# Designing a nanobody against a Dietzia helix-turn-helix regulator

The target is a helix-turn-helix transcriptional regulator from Dietzia, or possibly one domain of it: MPISDHKFSPMELREREVVRRAIGTVVARLRKAAALSQVEVAEQANMSERELRRIEKGVGGTPLDRLWPLARAINSTPEEIVLEAQKLISADPELG

The starting binder is a nanobody of 112 residues: EVQLVESGGGLVQAGGSLRLSCVASGIDIGGRRLAWYRQPPGNERDWVATIIGDLTNYADSVKGRFTVSRDNAKNTLYLQMNSLEPEDTATYYCWDLLYDIWGQGTLVTVSS

A model of the two together, with the target as the first chain:
């Protein structure tokens, strides 16, 4: 995929970063609220611990079809995660 | 400052009922996602119930026995607990995801 040949505007790059961090923040908070380790959640969601860590830090995106098992593992639903992430995205001073 | 304060815990006989309150200050709870968690003595914290607007969700272990609700005028979240069992003994906490803020907790002891 030749992403390096396509230039994103500064705002497009910022939006991608904000979205990833918002989803990661919601996931991490729900996991910690239930006193679950990243290992436990990753195993239940059928992903590696490294992949979950990257999602929570906002470094890696969350493929949409992985959101269902991930949400289930942290006592949540896909719609809850998206709704709460959107609230964080909307509060970003550069995007909102 | 955003604050959540739980109350209403106490000692109750198995089969009894109890209503917990979580009073919020510094935020308006209308429409917000709020949740109840509990920590049994010597064990990890468990999710109990979530409310987002009118949408509610419950852990399997409490479905049909517990009801979460809110009173926007009093800025208060409630947990109505019916048909209590000794396994419901725990410190109960309310939690706001967006601020990542917990209350101090209220202890519920269910005796047989």
């Amino acid at each position: 995929m030749p992403i390096s040949d396509h230039k994103f505007s500064p705002m497009e790059l910022r939006e991608r970063e904000v979205v990833r961090r918002a989803i990661g923040t919601v996931v991490a908070r729900l996991r910690k609220a239930a006193a679950l380790s990243q290992v436990e959640v990753a195993e239940q969601a059928n992903m590696s611990e490294r992949e979950l860590r990257r999602i929570e830090k906002g470094v890696g995106g969350t493929p949409l079809d992985r959101l269902w098992p991930l949400a289930r593992a942290i006592n949540s639903t896909p719609e809850e995660i998206v709704l709460e992430a959107q609230k964080l995205i909307s509060a970003d001073p550069e995007l909102g | 400052e955003v604050q959540l304060v739980e109350s209403g815990g106490g000692l109750v006989q198995a089969g009894g009922s109890l209503r917990l309150s979580c009073v919020a200050s510094g935020i308006d709870i209308g429409g917000r996602r709020l949740a109840w968690y509990r920590q049994p003595p010597g064990n990890e914290r468990d999710w109990v119930a979530t409310i987002i607007g009118d949408l509610t969700n419950y852990a399997d272990s409490v479905k049909g026995r517990f009801t979460v609700s809110r009173d926007n005028a009093k800025n208060t979240l409630y947990l109505q607990m019916n048909s209590l069992e000794p396994e419901d003994t725990a410190t109960y906490y309310c939690w706001d995801l967006l601020y990542d803020i917990w209350g101090q907790g209220t202890l519920v002891t269910v005796s047989s």

The site spans two helical stretches of the target and the loops beside them. One offers nonpolar V26, L30, A33 and A34 alongside charged R29, while the other carries acidic E80 and E84, followed by K87 and L88. The nanobody meets them with its three binding loops (CDR1, CDR2 and CDR3) and part of its framework. Numbering is sequential along each chain, with no antibody scheme applied.

All structures and effects on binding described here are computed, not measured. Each variant is built on the best design so far, called the baseline, and compared with it.

## CDR1 and CDR3 along the helices

What does G to Y at position 31 do? In the binder's CDR1, G31 only grazes the target's K87. The variant is predicted to bind far worse, and no reliable binding arrangement emerges. So little contact cannot explain this, but glycine allows backbone angles that other residues resist, and the loop may need that freedom.

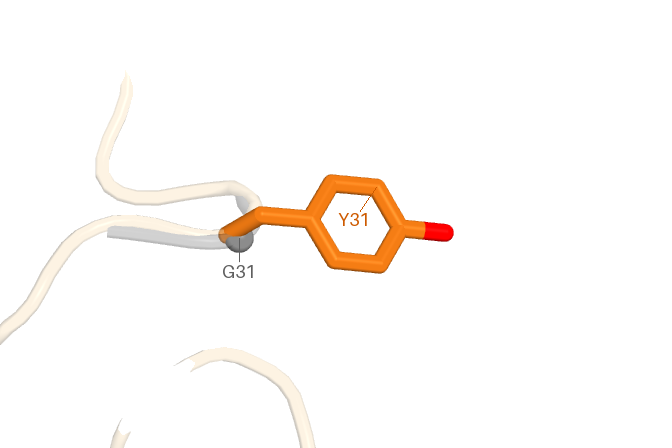
G to Y at binder position 31 on the baseline's pose, with the old side chain gray and the new one orange; target residues, blue in these close-ups, are too distant to appear. Dashes in these pictures mark polar contacts in a single prediction; the text follows the consensus of the predictions, so the two can differ.

How does R to N at position 33 fare? The binder's R33, also in CDR1, forms a salt bridge with the target's E80 and rests against E84. The mutation is expected to hurt badly, leaving the complex uncertain. Asparagine is short and neutral, so it probably neither pairs with the acid nor covers the surface that arginine did.

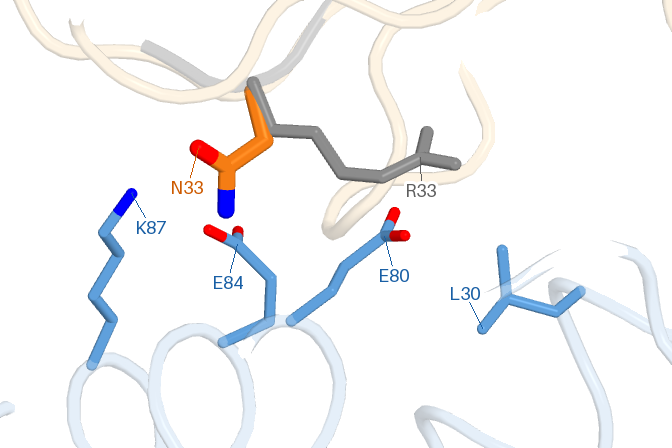
R to N at binder position 33 on the baseline's pose, with target L30, E80, E84 and K87.

What follows from L to E at position 97? The binder's L97, in CDR3, lies against the target's V26, L30 and E84, and its backbone hydrogen-bonds to R29. Predicted binding is much worse, with no dependable pose. Glutamate would put a negative charge against nonpolar side chains and beside another acid, both likely penalties.

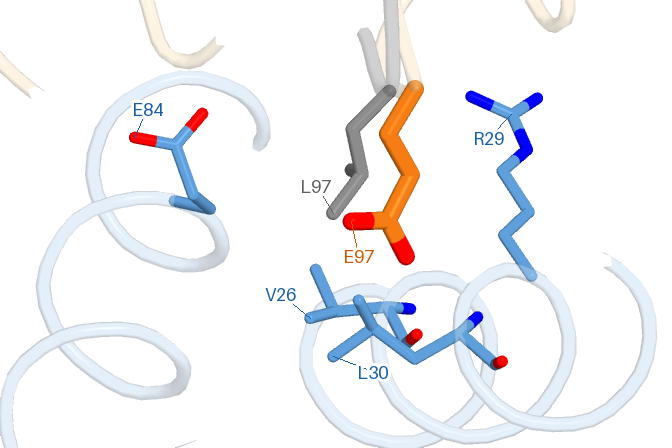
L to E at binder position 97 on the baseline's pose, with target V26, R29, L30 and E84.

What about R to G at position 33 together with L to I at position 97? The binder's R33 engages the target's E80 and E84, while its L97 covers V26, L30 and E84. The pair is expected to hurt greatly, and the binder finds no clear placement. Glycine removes a whole side chain and isoleucine branches closer to the backbone, but their effects cannot be separated.

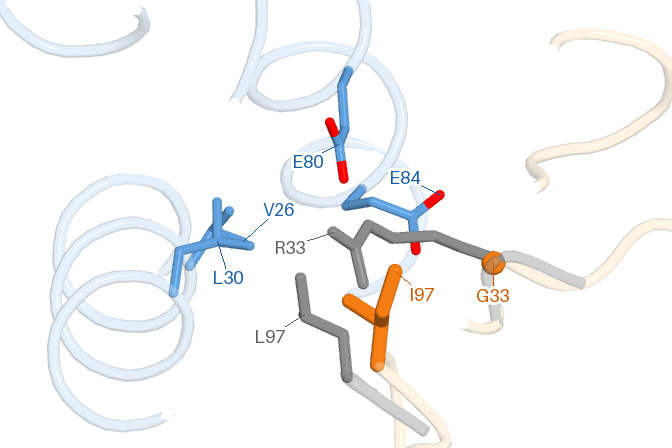
R to G at binder position 33 and L to I at position 97 on the baseline's pose, with target V26, L30, E80 and E84.

How does G to L at position 31 compare with the baseline? The binder's G31 makes only glancing contact with the target's K87. This variant is predicted to bind far worse, without a trustworthy pose. Since aliphatic and aromatic replacements both do poorly, the loss of glycine itself may be what matters.

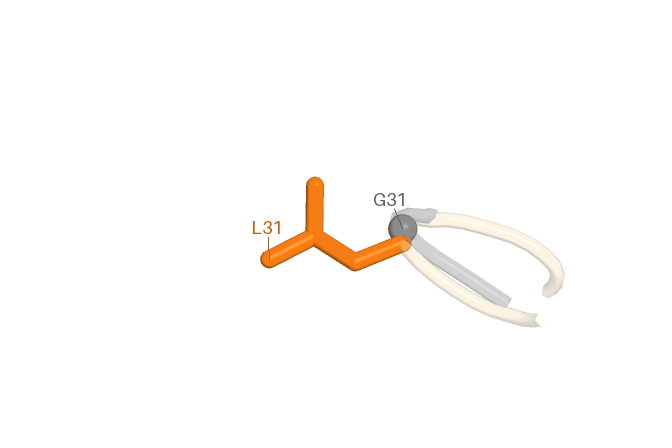
G to L at binder position 31 on the baseline's pose, with no target residue near enough to draw.

What comes of L to R at position 97 with L to F at position 98? The binder's L97 touches the target's V26, L30 and E84, its L98 touches K87 and L88, and both backbones hydrogen-bond to R29. Together the mutations are expected to hurt severely, and the pose is unresolved. A charge on the nonpolar patch or a bulkier ring next door could be responsible.

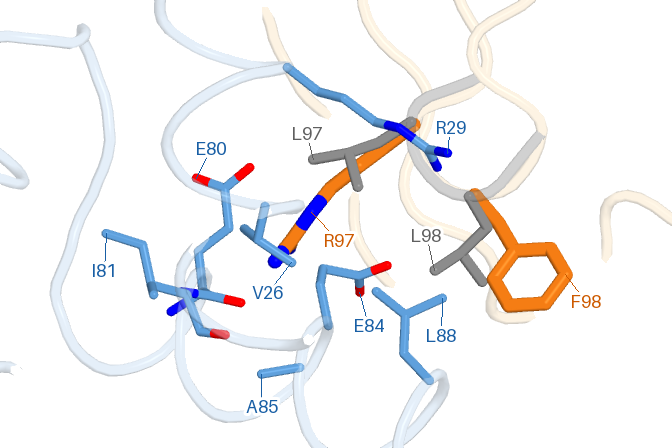
L to R at binder position 97 and L to F at position 98 on the baseline's pose, with target V26, R29, E80, I81, E84, A85 and L88.

What does R to Y at position 33 do? The binder's R33 pairs with the target's E80 and leans on E84. The variant is predicted to bind better and becomes the baseline. Y33 gives up the salt bridge but lies against both glutamates and reaches the target's L30, while the binder's G31 gains a backbone hydrogen bond to K87. A broad ring spanning the two helices seems to be worth more than the charge pair.

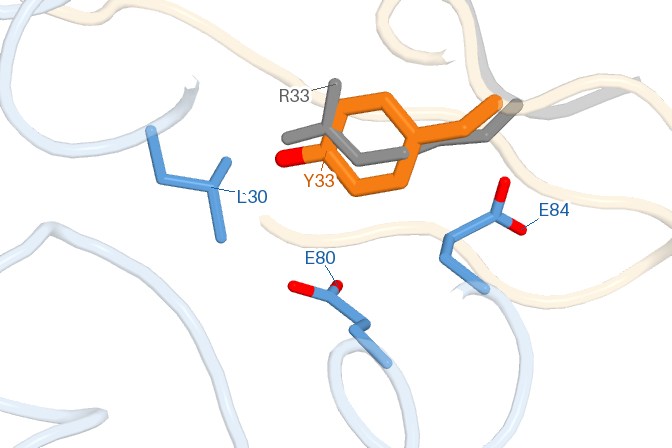
R to Y at binder position 33, with target L30, E80 and E84.

## CDR1 and CDR2 around the target's E80

What happens with G to N at position 31 and T to L at position 50? The binder's G31 now hydrogen-bonds through its backbone to the target's K87, and T50 in CDR2 just brushes E80. The combination is predicted to bind much worse, with no settled pose. This fits a need for glycine, although a larger nonpolar residue beside the acid may also contribute.

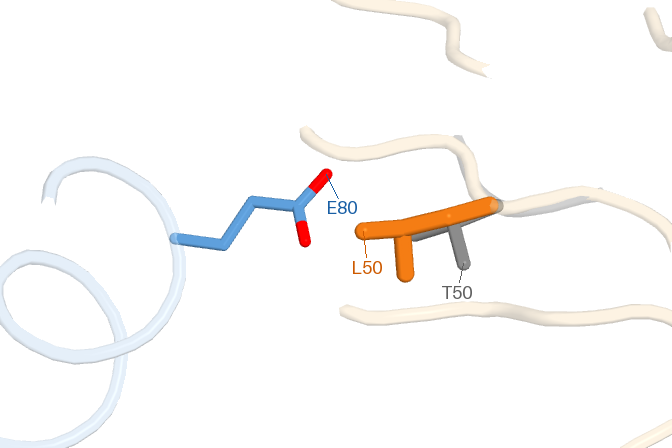
T to L at binder position 50 on the baseline's pose, with target E80.

How about G to W at position 31 with Y to L at position 33? The binder's G31 bonds to the target's K87, and its Y33 spans L30, E80 and E84. These mutations are expected to hurt a great deal, and no convincing complex forms. The variant loses both a flexible glycine and a flat ring, and either loss might suffice.

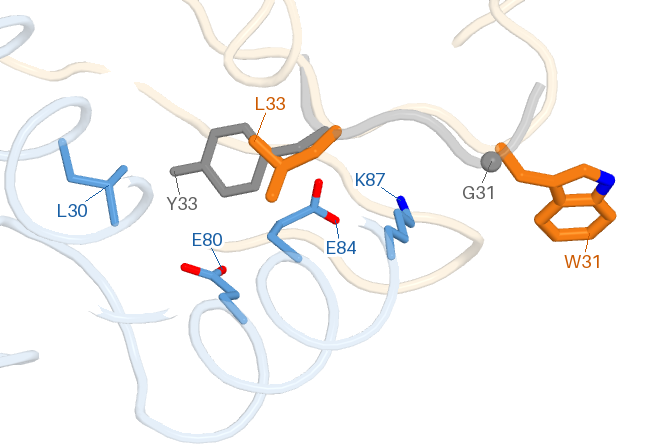
G to W at binder position 31 and Y to L at position 33 on the baseline's pose, with target L30, E80, E84 and K87.

What is the effect of I to L at position 52? The binder's I52, in CDR2, sits against the target's E80. The mutation is expected to help, and it joins Y33 in the baseline. L52 keeps that contact and also meets the target's L83. Leucine has the same volume as isoleucine but branches farther out, which probably brings its tip to this nonpolar neighbor.

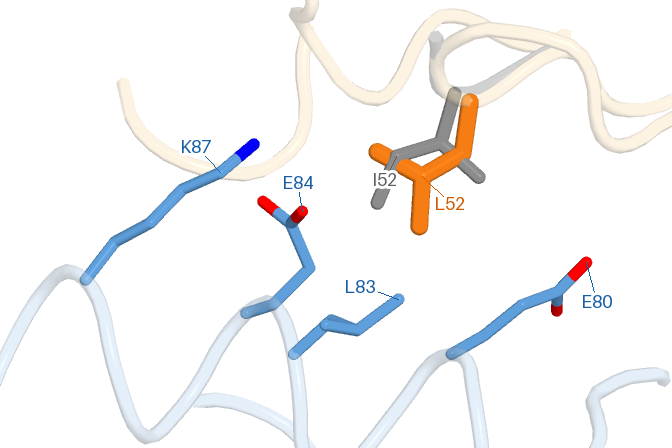
I to L at binder position 52, with target E80, L83, E84 and K87.

## CDR3 around the target's R29

What does W to E at position 95 do? The binder's W95 lies across the target's R29, L30 and A33. The variant is predicted to bind far worse, and its placement is uncertain. Glutamate could in principle pair with the arginine, but that is unlikely to replace a large ring covering a mostly nonpolar surface.

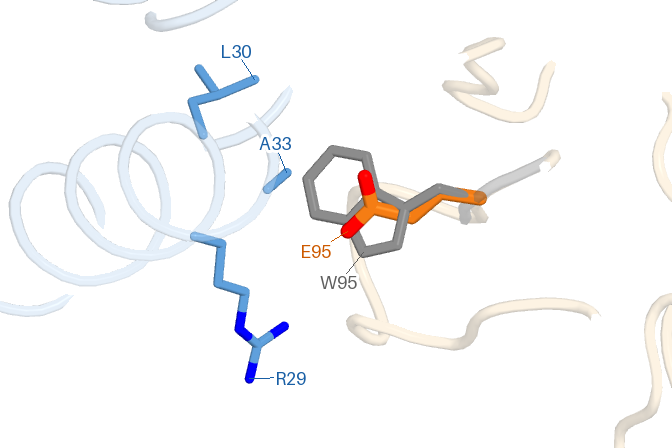
W to E at binder position 95 on the baseline's pose, with target R29, L30 and A33.

How does L to Y at position 97 fare with D to S at position 100? In this baseline the binder's L97 touches the target's V26 and L30, with a backbone hydrogen bond to R29, and its D100 rests on R29. Predicted binding is again far worse, with no reliable pose. Tyrosine may crowd the leucine's space and serine removes a charge complementary to R29, but neither is tested alone.

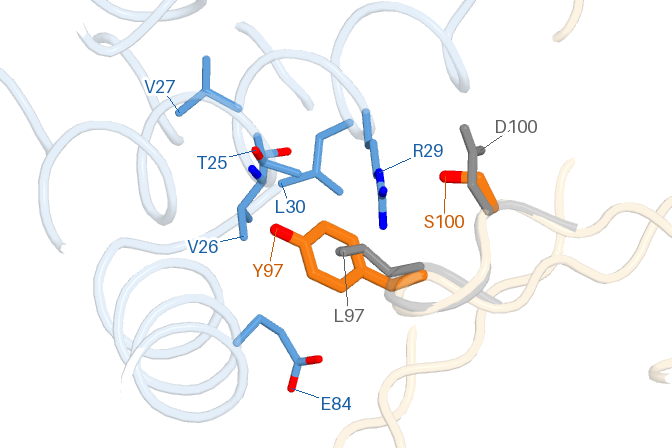
L to Y at binder position 97 and D to S at position 100 on the baseline's pose, with target T25, V26, V27, R29, L30 and E84.

## CDR1, CDR2 and the target's acidic face

What follows from Y to H at position 33? The binder's Y33 contacts the target's L30, E80 and E84. The mutation is expected to hurt substantially. H33 stays against both glutamates, and the binder's L97 picks up E84, but position 33 no longer reaches the target's L30. Histidine's smaller, more polar ring appears unable to bridge the helices.

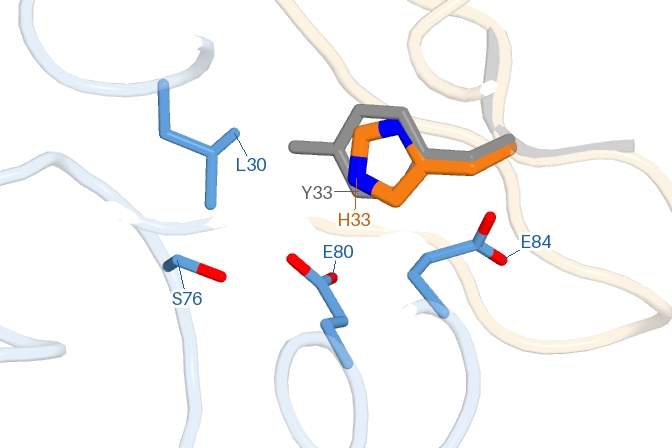
Y to H at binder position 33, with target L30, S76, E80 and E84.

What about L to F at position 52? The binder's L52 nestles against the target's E80 and L83. The variant is predicted to bind worse. F52 keeps both contacts and adds E84. Elsewhere the binder's L97 gains E84 and its D100 forms a salt bridge with R29, while its L55 loses the target's E79. The contacts do not explain the decline, though the rigid ring may fit less comfortably.

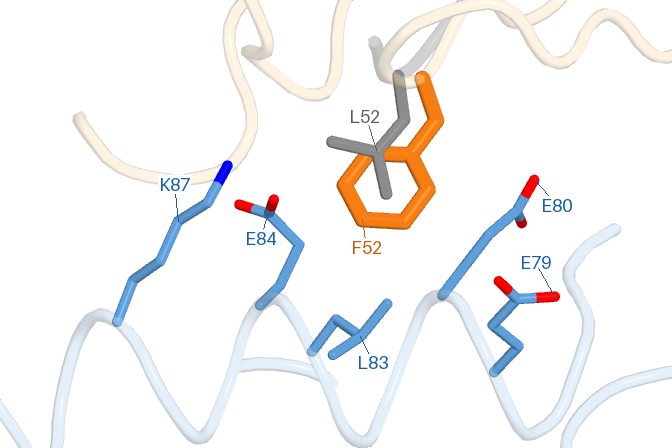
L to F at binder position 52, with target E79, E80, L83, E84 and K87.

What comes of G to S at position 30 with N to R at position 57? The binder's G30 has no lasting target contact, and N57 in CDR2 only skims the target's T77 and E80. The pair is expected to help, and both mutations enter the baseline. S30 remains uninvolved, whereas R57 forms a salt bridge with the target's E80, lies along S76 and T77, and hydrogen-bonds to the backbone of N75. The binder's D100 also gains a salt bridge to R29, while its L55 leaves E79. Arginine's reach and charge offer a plausible explanation, but no variant separates it from the serine.

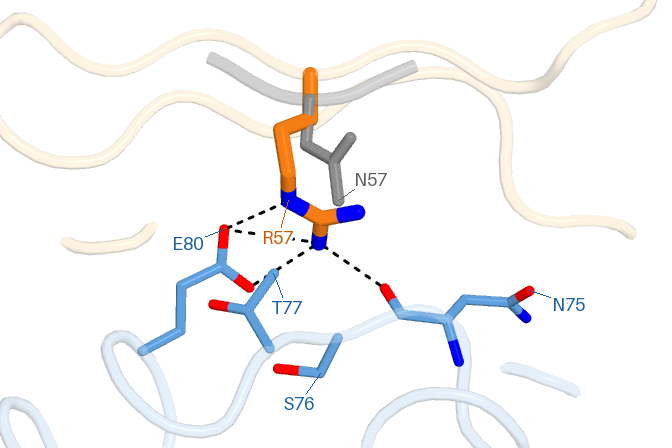
N to R at binder position 57, with target N75, S76, T77 and E80.

What does Y to F at position 33 do? The binder's Y33 still covers the target's L30, E80 and E84. The variant is predicted to bind about as well, so the baseline keeps tyrosine. F33 touches the same residues, the binder's L97 gains E84, and its G31 loses the hydrogen bond to K87. The ring therefore seems to matter more than the hydroxyl or that backbone bond.

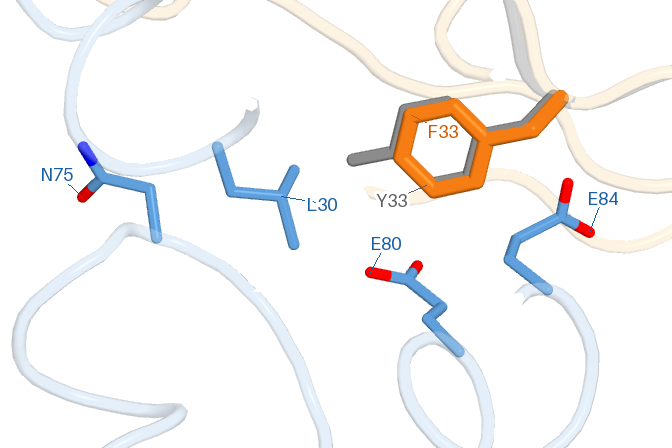
Y to F at binder position 33, with target L30, N75, E80 and E84.

How does L to R at position 52 fare with D to E at position 100? The binder's L52 contacts the target's E80 and L83, and its D100 rests on R29 and forms a salt bridge with it. Little change in binding is expected, and neither mutation is kept. R52 trades the leucine's contacts for a salt bridge with the target's E79, E100 holds R29 as before, and the binder's Y33 gains a hydrogen bond to E80. Polar gains may offset the lost packing, though the two mutations could also mask each other.

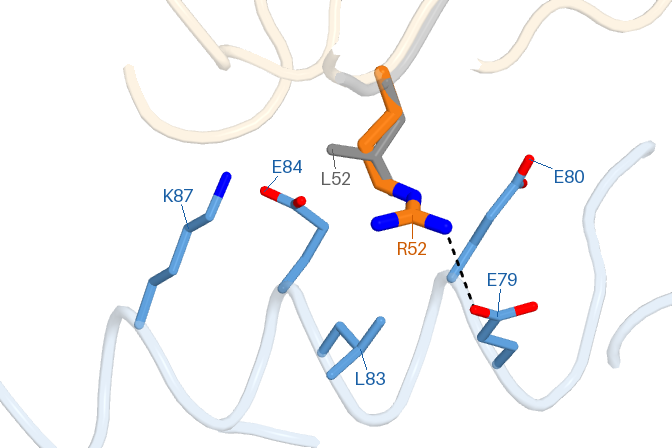
L to R at binder position 52, with target E79, E80, L83, E84 and K87.

What happens with Y to R at position 33? Here the starting residue replaces the ring that touches the target's L30, E80 and E84. The variant is predicted to bind worse, so tyrosine stays. R33 restores the salt bridge with E80 and touches E84 but misses L30. The binder's L97 gains E84, and its G31 loses the bond to K87. As before, covering the target's L30 appears more valuable than charge at this position.

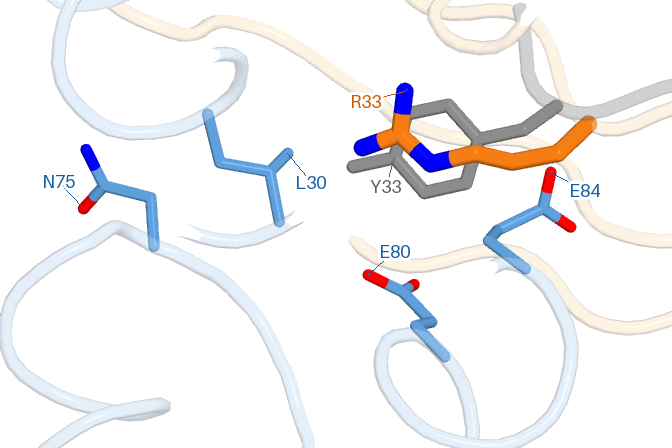
Y to R at binder position 33, with target L30, N75, E80 and E84.

## The whole interface

The best design carries G to S at position 30, R to Y at position 33, I to L at position 52 and N to R at position 57. It is predicted to bind far better than the starting nanobody, and its interface is modelled with confidence.

Its sequence is: EVQLVESGGGLVQAGGSLRLSCVASGIDISGRYLAWYRQPPGNERDWVATILGDLTRYADSVKGRFTVSRDNAKNTLYLQMNSLEPEDTATYYCWDLLYDIWGQGTLVTVSS

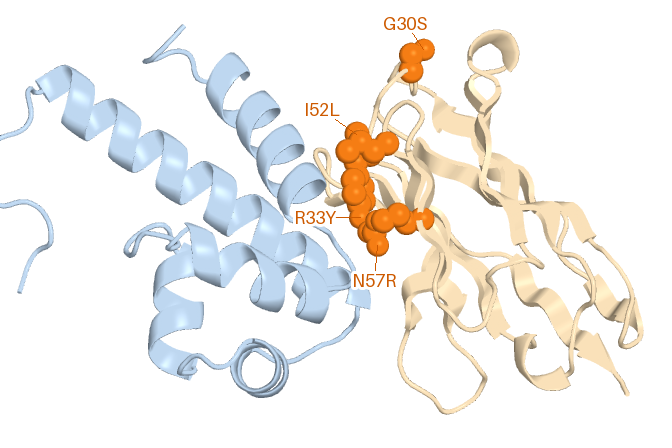
The final complex, with the target pale blue, the binder pale orange and the side chains that differ from the start as orange spheres.

Against this target, the predictions favor nonpolar cover over its V26, L30 and A33, supplied by the binder's W95 and L97 together with tyrosine or phenylalanine at position 33. Leucine at binder position 52 reaches the target's L83 and does better than isoleucine or phenylalanine, while arginine there appears tolerable alongside E100.

Complementary charges flank this core, with the binder's R57 facing the target's E80 and an acid at binder position 100 facing R29, although neither is tested alone. The binder's L98 covers the target's K87 and L88. Its framework residues Y37, R45, W47 and W102 contact the target around K32, A33, A34 and N75, and their tolerance for change is unexplored.

The predictions argue against replacing the binder's G31, putting an acid at its position 95 or 97, or using a small or polar side chain at position 33 that leaves the target's L30 uncovered.